The starting design is a helical minibinder of 89 residues. Its target is an HNH nuclease domain-containing protein from Stenotrophomonas, and the sequence shown may be just one domain of it.

Target sequence: MFRERLIGIEKGCRLTGIEDLRFLRASHIKPWADSTHSERVDGENGLLLAPHADLLFDRGWISFSSSGRLLVSSKIPIDVKNRIGLSLNASLRCGVFSQKQQSFLDFHRDIVFDEPYTREVR

Starting design: GEEELLKEIKELLEKWESGEESEKYEEAFEYALDLLDEVYFYAVKKGKEKEVLKLEIDFYLEEFEKLVTKEGIIEALKVLVESMKIVMQ

The predicted pose of the binder on its target:
């Protein structure tokens, strides 16, 4: 299962550093709708993220560079950016990603990041 | 539609406030997060996504420690109701 595999790979939220799994969502990097069957269950196609981080990432307000730095959309509302400024520092190092995670992040940066984007949940 | 989603959210809020729901906070929290995605979908269609995002982020940053509690679930559902009112304006 994707969540179980992801928990074996990721230790906590890349944005907040929280490691208590009760407060973390398993989030696909390459969106589920755009993924093959194997990609959907691939634990490296995922991050553990606090709910606000997951919301921002999944909706394209943030992403991560290949060097592991936080990327913040220029379209994010300024008061939201200011509200979470300590968590959304552009110089923030969010750790190292595996080659597989980086390929999924390439997709995220190209397709999801910096666009108002929604997931249909129905 | 929008009206049905708001009704569903209000009914769930009422159940949590009355004490009819009492356990499985992790499952309830995940369901509330799924509802946030549905509300955001309508917000994008109405051009209200930035307004809804502000409410959601304020809630999460202020109520983080309560998110997997009865109080946190109730507050999440209240945010969902307010967000749908913005969407349906």
């Amino acid at each position: 299962m994707f969540r179980e595999r992801l928990i074996g790979i990721e230790k906590g939220c890349r944005l907040t550093g929280i490691e208590d799994l009760r407060f973390l969502r398993a989030s696909h990097i390459k969106p589920w709708a755009d993924s093959t069957h194997s990609e959907r269950v691939d634990g490296e196609n995922g991050l553990l993220l606090a709910p606000h981080a997951d919301l921002l990432f999944d909706r394209g307000w943030i992403s991560f560079s290949s060097s592991g730095r936080l990327l913040v959309s220029s379209k994010i509302p300024i008061d939201v950016k200011n509200r979470i400024g300590l968590s959304l520092n552009a110089s923030l190092r969010c750790g190292v990603f595996s080659q597989k995670q980086q390929s999924f992040l390439d997709f995220h940066r190209d397709i999801v990041f910096d666009e108002p984007y929604t997931r249909e949940v129905r | 539609g929008e009206e049905e989603l708001l009704k569903e959210i209000k009914e769930l809020l009422e159940k949590w406030e009355s004490g009819e729901e009492s356990e499985k906070y992790e499952e309830a929290f995940e369901y509330a997060l799924d509802l946030l995605d549905e509300v955001y979908f309508y917000a994008v269609k109405k051009g209200k996504e930035k307004e809804v995002l502000k409410l959601e982020i304020d809630f999460y940053l202020e109520e983080f420690e309560k998110l997997v509690t009865k109080e946190g679930i109730i507050e999440a559902l209240k945010v969902l109701v307010e967000s749908m009112k913005i969407v349906m304006q």

Every structure and binding effect described here comes from computation, and none from experiment.

The binder sits on the target through helices 2 and 3 and the loop that follows. Helix 2 forms salt bridges with target Arg25, Arg59 and Arg122. Helix 3 lays Leu53, Ile57, Tyr60 and Leu61 across a largely hydrophobic patch that includes target Pro51, His52, Leu55, Leu56, Trp61, Pro77 and Val80, while its acidic residues pair with target Arg59 and Arg83. In the loop, Phe64 reaches target Ile18 and Phe23.

Each round makes one or more replacements in the template, the best design so far. Residues belong to the binder unless marked as the target's.

## Round 1: Position 30

Glu30Asp leaves the prediction essentially unchanged. In helix 2, Glu30 forms a salt bridge with target Arg25, whereas aspartate, one carbon shorter, only grazes it. This suggests that the bridge contributes little. The starting design remains the template.

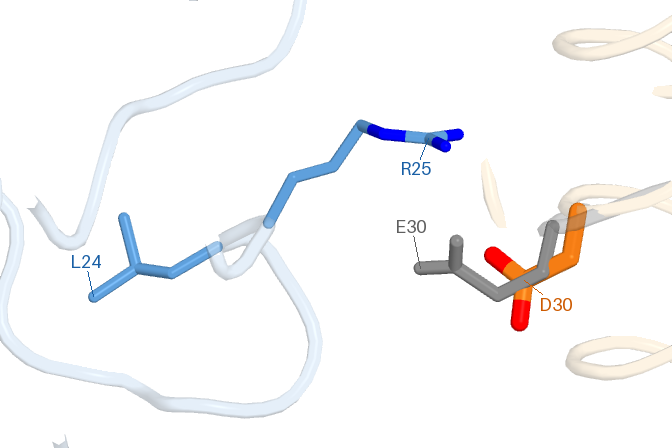
Glu30Asp beside target Leu24 and Arg25, with the old side chain in gray, the new one in orange and target residues in blue. Each close-up shows one of several predicted models, with close polar atoms joined by dashes; only those that persist from model to model count as bonds in the text.

## Round 2: Position 44

Val44Lys brings a large predicted gain. Valine in helix 2 rests against target Thr118. Lysine instead lies against target Pro116 and hydrogen-bonds to its backbone, an arrangement suited to a long, flexible chain tipped with a donor.

Elsewhere, Leu53 and Ile57 pick up target Leu55 and Phe64 picks up target Pro51, while Glu38 leaves target Val121. The benefit may come from both the new bond and closer seating on the hydrophobic patch. This variant becomes the template.

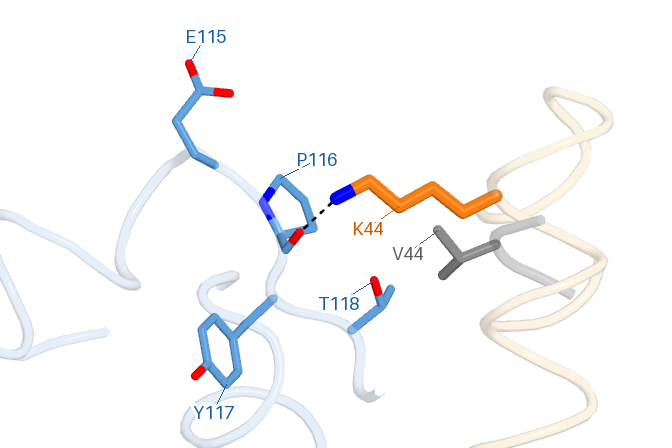
Val44Lys with target Glu115, Pro116, Tyr117 and Thr118.

## Round 3: Position 36

Leu36Phe comes out far behind in the prediction. Old and new side chains alike only skim target Arg59 from helix 2. Phe29, Leu61 and Val68 gain contacts, but Ile57 loses target Leu55 and Phe64 loses target Pro51. The ring may shift how this particular template sits. Leu36 stays.

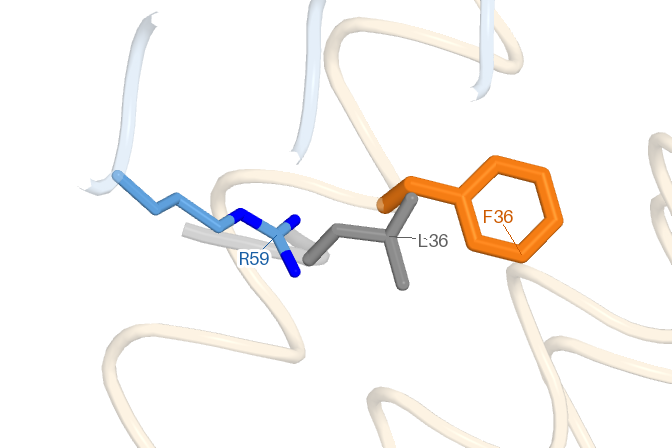
Leu36Phe near target Arg59.

## Round 4: Position 36

With Leu36Tyr, the design is expected to be a much weaker binder. Tyrosine offers a hydroxyl, yet its contact with target Arg59 is as marginal as leucine's. Asp34 gains a salt bridge with target Arg25 and Leu61 reaches target Ile84, but Phe64 again loses target Pro51. That shared loss hints that both rings unsettle the loop in this template, which is kept.

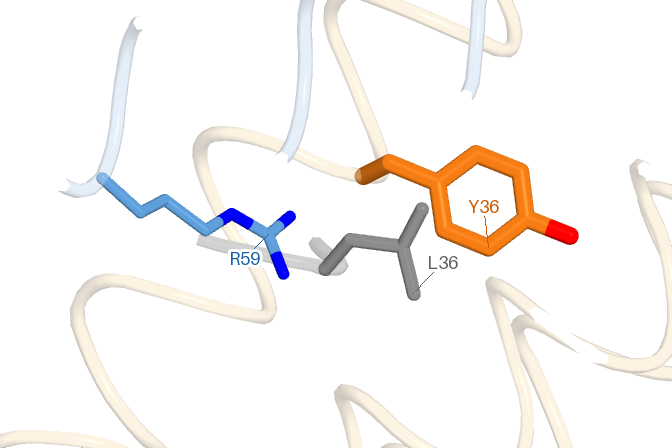
Leu36Tyr near target Arg59.

## Round 5: Position 29

Phe29Lys underperforms badly in silico. Phe29, in helix 2, has only a glancing contact with target Arg25, and the variant cannot be placed reliably on the target. Lysine may repel that arginine, or the ring may support the binder's own fold, but the contacts cannot settle this. Phe29 is retained.

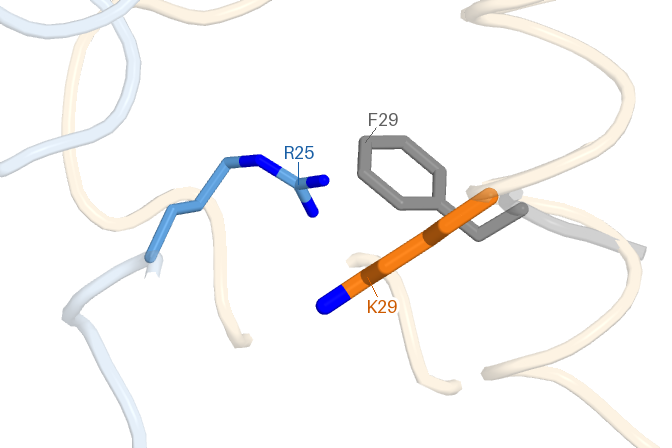
Phe29Lys near target Arg25, with the variant laid onto the template's pose.

## Round 6: Positions 30, 41 and 67

Glu30Phe+Phe41Leu+Leu67Ile gives a large predicted loss. In the template, Glu30 pairs with target Arg25, Phe41 has no lasting target contact, and Leu67 in the loop rests on target Pro51. The variant has no dependable binding arrangement. Round 1 suggests that losing the salt bridge is insufficient as an explanation, but no single replacement can be blamed. None is kept.

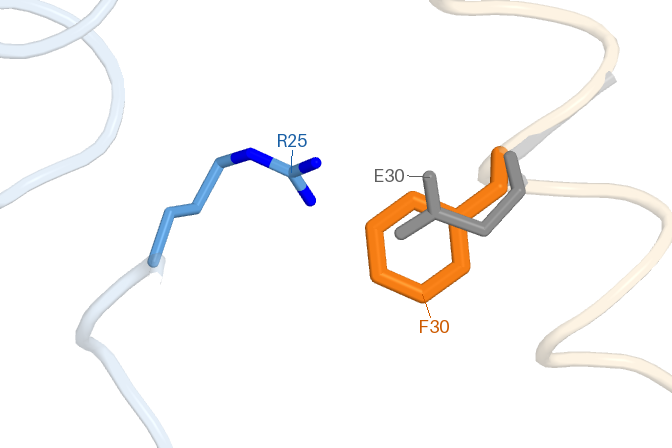
Glu30Phe near target Arg25, with the variant laid onto the template's pose.

## Round 7: Position 8

Glu8Lys comes out behind in the prediction. Neither side chain makes steady contact with the target from helix 1, so the contacts offer no explanation. Added positive charge could be unfavorable near an arginine-rich surface. The template stands.

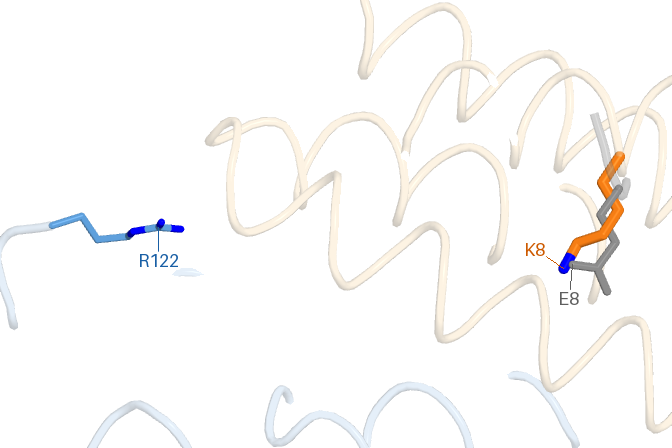
Glu8Lys shown with target Arg122.

## Round 8: Position 38

A large predicted loss follows Glu38Asp. Glu38 in helix 2 has no persistent partner in the template. Aspartate touches target Val121, but Ile57 loses target Leu55. Aspartate is also less favorable in helices, so it may trade central packing for a peripheral contact. Glu38 stays.

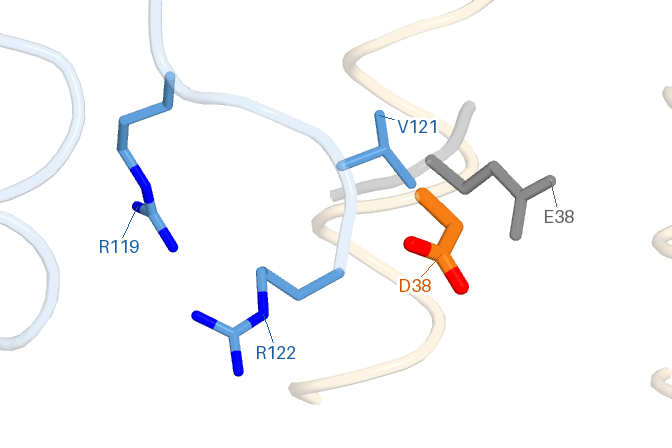
Glu38Asp with target Arg119, Val121 and Arg122.

## Round 9: Positions 34, 36 and 50

Asp34Ser+Leu36Val+Lys50Tyr falls far behind in the prediction. Locally, little changes: position 34 still lacks a steady partner, position 36 still brushes target Arg59, and Tyr50 in helix 3 meets target Trp61 and Pro77 as lysine does.

Despite new contacts from Lys54, Leu61 and Val68, Asp37 loses its salt bridge with target Arg59, and Ile57 loses target His52 and Leu55. These central losses may matter more, though their cause is not isolated. The set is discarded.

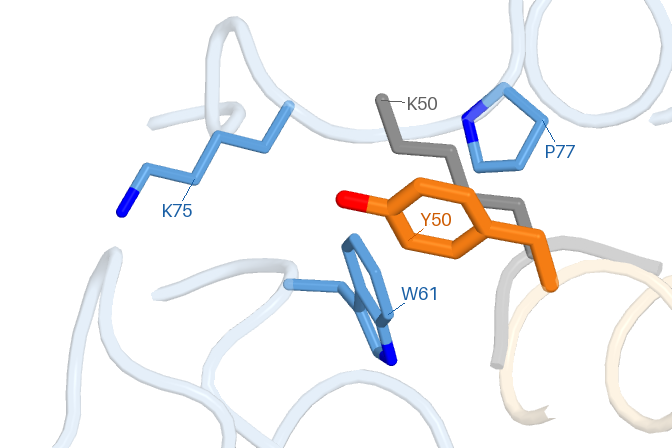
Lys50Tyr with target Trp61, Lys75 and Pro77.

## Round 10: Position 53

Leu53Lys is expected to make a far weaker binder. From helix 3, leucine nestles among target Leu55, Leu56, Trp61, Pro77 and Val80. With lysine, no convincing pose emerges. Burying a charge among these nonpolar groups probably costs water contacts that nothing replaces. Leu53 is retained.

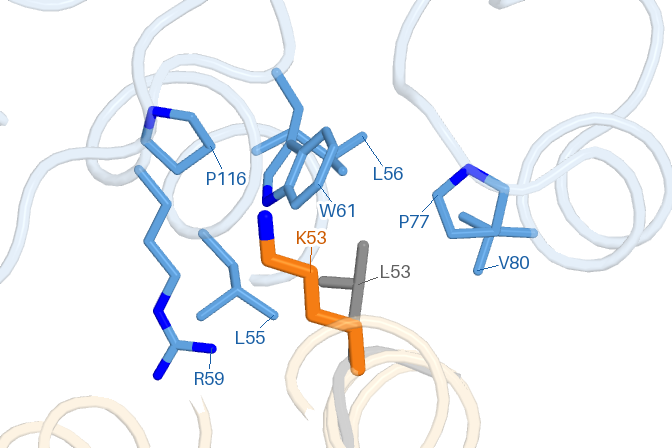
Leu53Lys laid onto the template's pose, among target Leu55, Leu56, Arg59, Trp61, Pro77 and Val80.

## Round 11: Positions 34, 44 and 70

Asp34Gly+Lys44Leu+Lys70Arg underperforms by a wide margin in silico. Positions 34 and 70, the latter in helix 4, have no steady target contact before or after. Leucine cannot make lysine's hydrogen bond to target Pro116, and only grazes it and target Tyr117.

Tyr40 gains a hydrogen bond to target Trp61, but Leu53 and Ile57 lose target Leu55, and Tyr60 loses target His52. This resembles a reversal of round 2, although glycine could also destabilize helix 2. The template is unchanged.

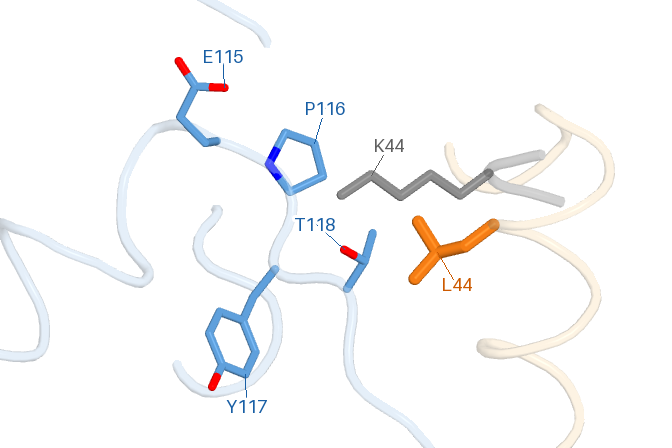
Lys44Leu with target Glu115, Pro116, Tyr117 and Thr118.

## Round 12: Positions 38, 56 and 62

Glu38Lys+Glu56Lys+Glu62Ala produces a large predicted loss. Glu38 has no steady partner, but in helix 3 Glu56 touches target Leu55 and pairs with target Arg59, while Glu62 pairs with target Arg83. The variant cannot be confidently positioned. Removing three acids and adding two lysines plausibly spoils the charge match, though the individual effects are unknown. All three glutamates stay.

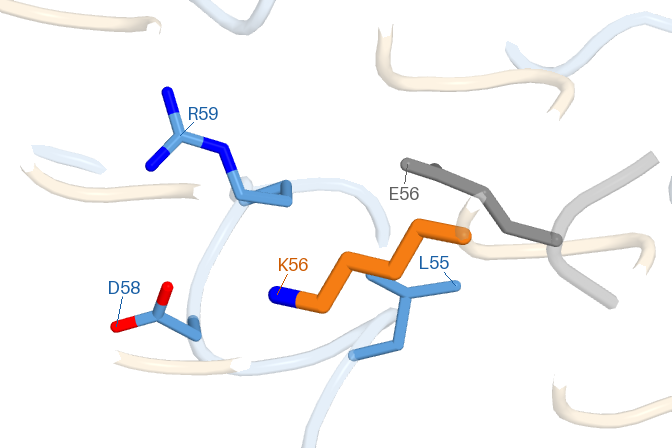
Glu56Lys with target Leu55, Asp58 and Arg59.

## Round 13: Position 33

Leu33Gln outperforms the template in silico. Leucine in helix 2 makes only faint contact with target Arg25, whereas glutamine hydrogen-bonds to it. An amide that can accept a hydrogen bond likely suits the arginine's polar tip better. Tyr40 also regains its bond to target Trp61, while Glu30 gives up its salt bridge with target Arg25. Gln33 joins the template.

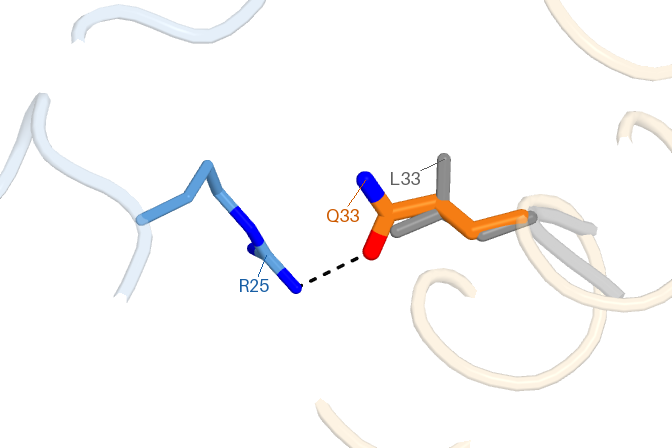
Leu33Gln beside target Arg25.

## Round 14: Positions 25, 63 and 65

Tyr25Leu+Glu63Asn+Glu65Lys yields a predicted gain. Position 25 in helix 2 and position 63 in helix 3 have no steady target contact in either design. In the loop, Lys65 leans on target Phe23 just as glutamate does. The contacts do not explain the gain, and no replacement can take individual credit. All three are carried forward.

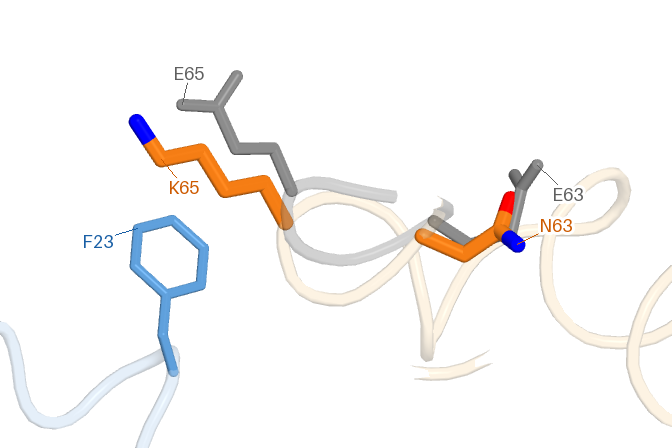
Glu65Lys and Glu63Asn with target Phe23.

## Round 15: Position 36

On the current template, Leu36Phe comes out about level in the prediction. Where leucine scarcely reaches target Arg59, the variant forms a backbone hydrogen bond with it, and no contacts are lost elsewhere. The same replacement gives a large predicted loss in round 3, so its effect appears to depend on the surrounding sequence. Leu36 is kept.

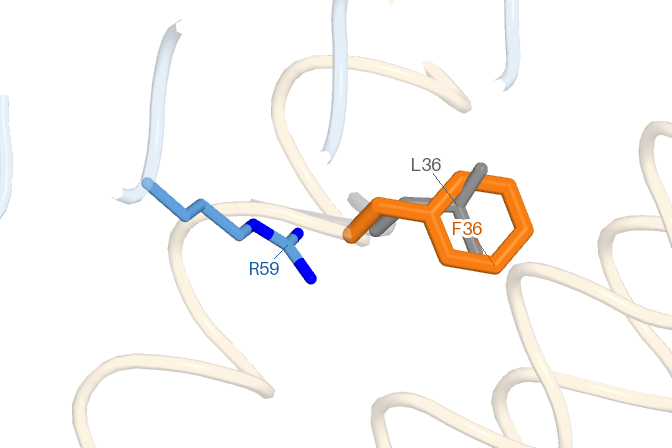
Leu36Phe beside target Arg59.

## Round 16: Positions 40, 58 and 61

Tyr40Gln+Asp58Gln+Leu61Thr is expected to be a much weaker binder. Gln40 in helix 2 keeps contact with target Arg59 and adds target Leu55, but lacks tyrosine's hydrogen bond to target Trp61. In helix 3, Gln58 touches target Arg83 without aspartate's salt bridge, and Thr61 offers target His52 and Arg83 less nonpolar surface than leucine.

Phe29 and Gln33 gain contacts, but Ile57 loses target Ile84 and Phe64 loses target Pro51. Any of these losses could contribute, and the replacements are not adopted.

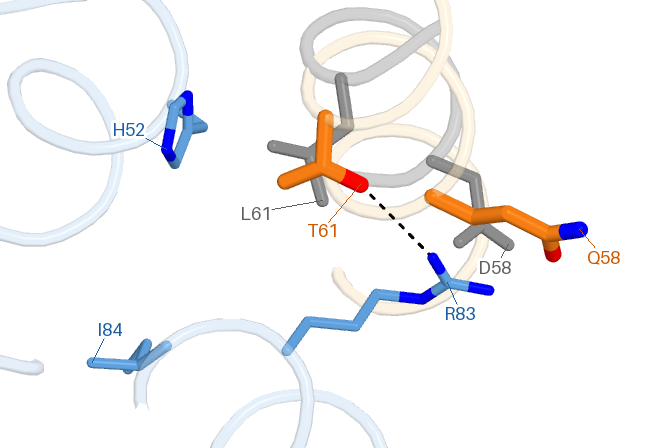
Leu61Thr and Asp58Gln with target His52, Arg83 and Ile84.

## The resulting design

The best design is the template from round 14, carrying Tyr25Leu+Leu33Gln+Val44Lys+Glu63Asn+Glu65Lys. It comes out far ahead of the start in the prediction, with a confidently modelled interface.

Final design: GEEELLKEIKELLEKWESGEESEKLEEAFEYAQDLLDEVYFYAKKKGKEKEVLKLEIDFYLENFKKLVTKEGIIEALKVLVESMKIVMQ

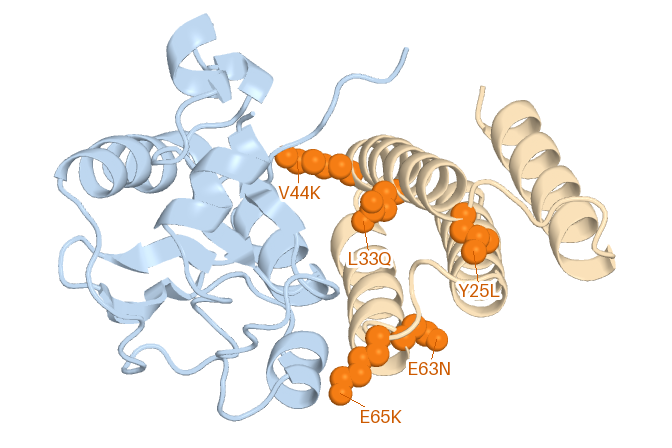
The final complex, with the target in pale blue, the binder in pale orange and side chains that differ from the start as orange spheres.

## What this target wants

The predictions favor a hydrophobic center bordered by acids. Leu53 and Ile57 cover the patch around target Leu55, Leu56 and Val80. Tyr60, Leu61, Phe64 and Leu67 extend the packing toward target His52, Pro51 and Phe23. Asp37 and Glu56 pair with target Arg59, Asp58 and Glu62 pair with target Arg83, and Tyr40 hydrogen-bonds to target Trp61. Apart from Leu53, the case for these residues rests on modelled contacts and combined replacements.

At the edges, the predictions favor polar side chains with reach: lysine at 44 and glutamine at 33. Each adds a hydrogen bond when introduced, although neither is among the final model's main contacts. The salt bridge from position 30 appears dispensable.

The predictions argue against a charge at 53, lysine at 29 or 8, aspartate at 38, and stripping the acids that face the target's arginines. Aromatic rings at 36 are neutral at best. New peripheral contacts seem a poor exchange for the packing of Ile57 on target Leu55 or of Phe64 on target Pro51.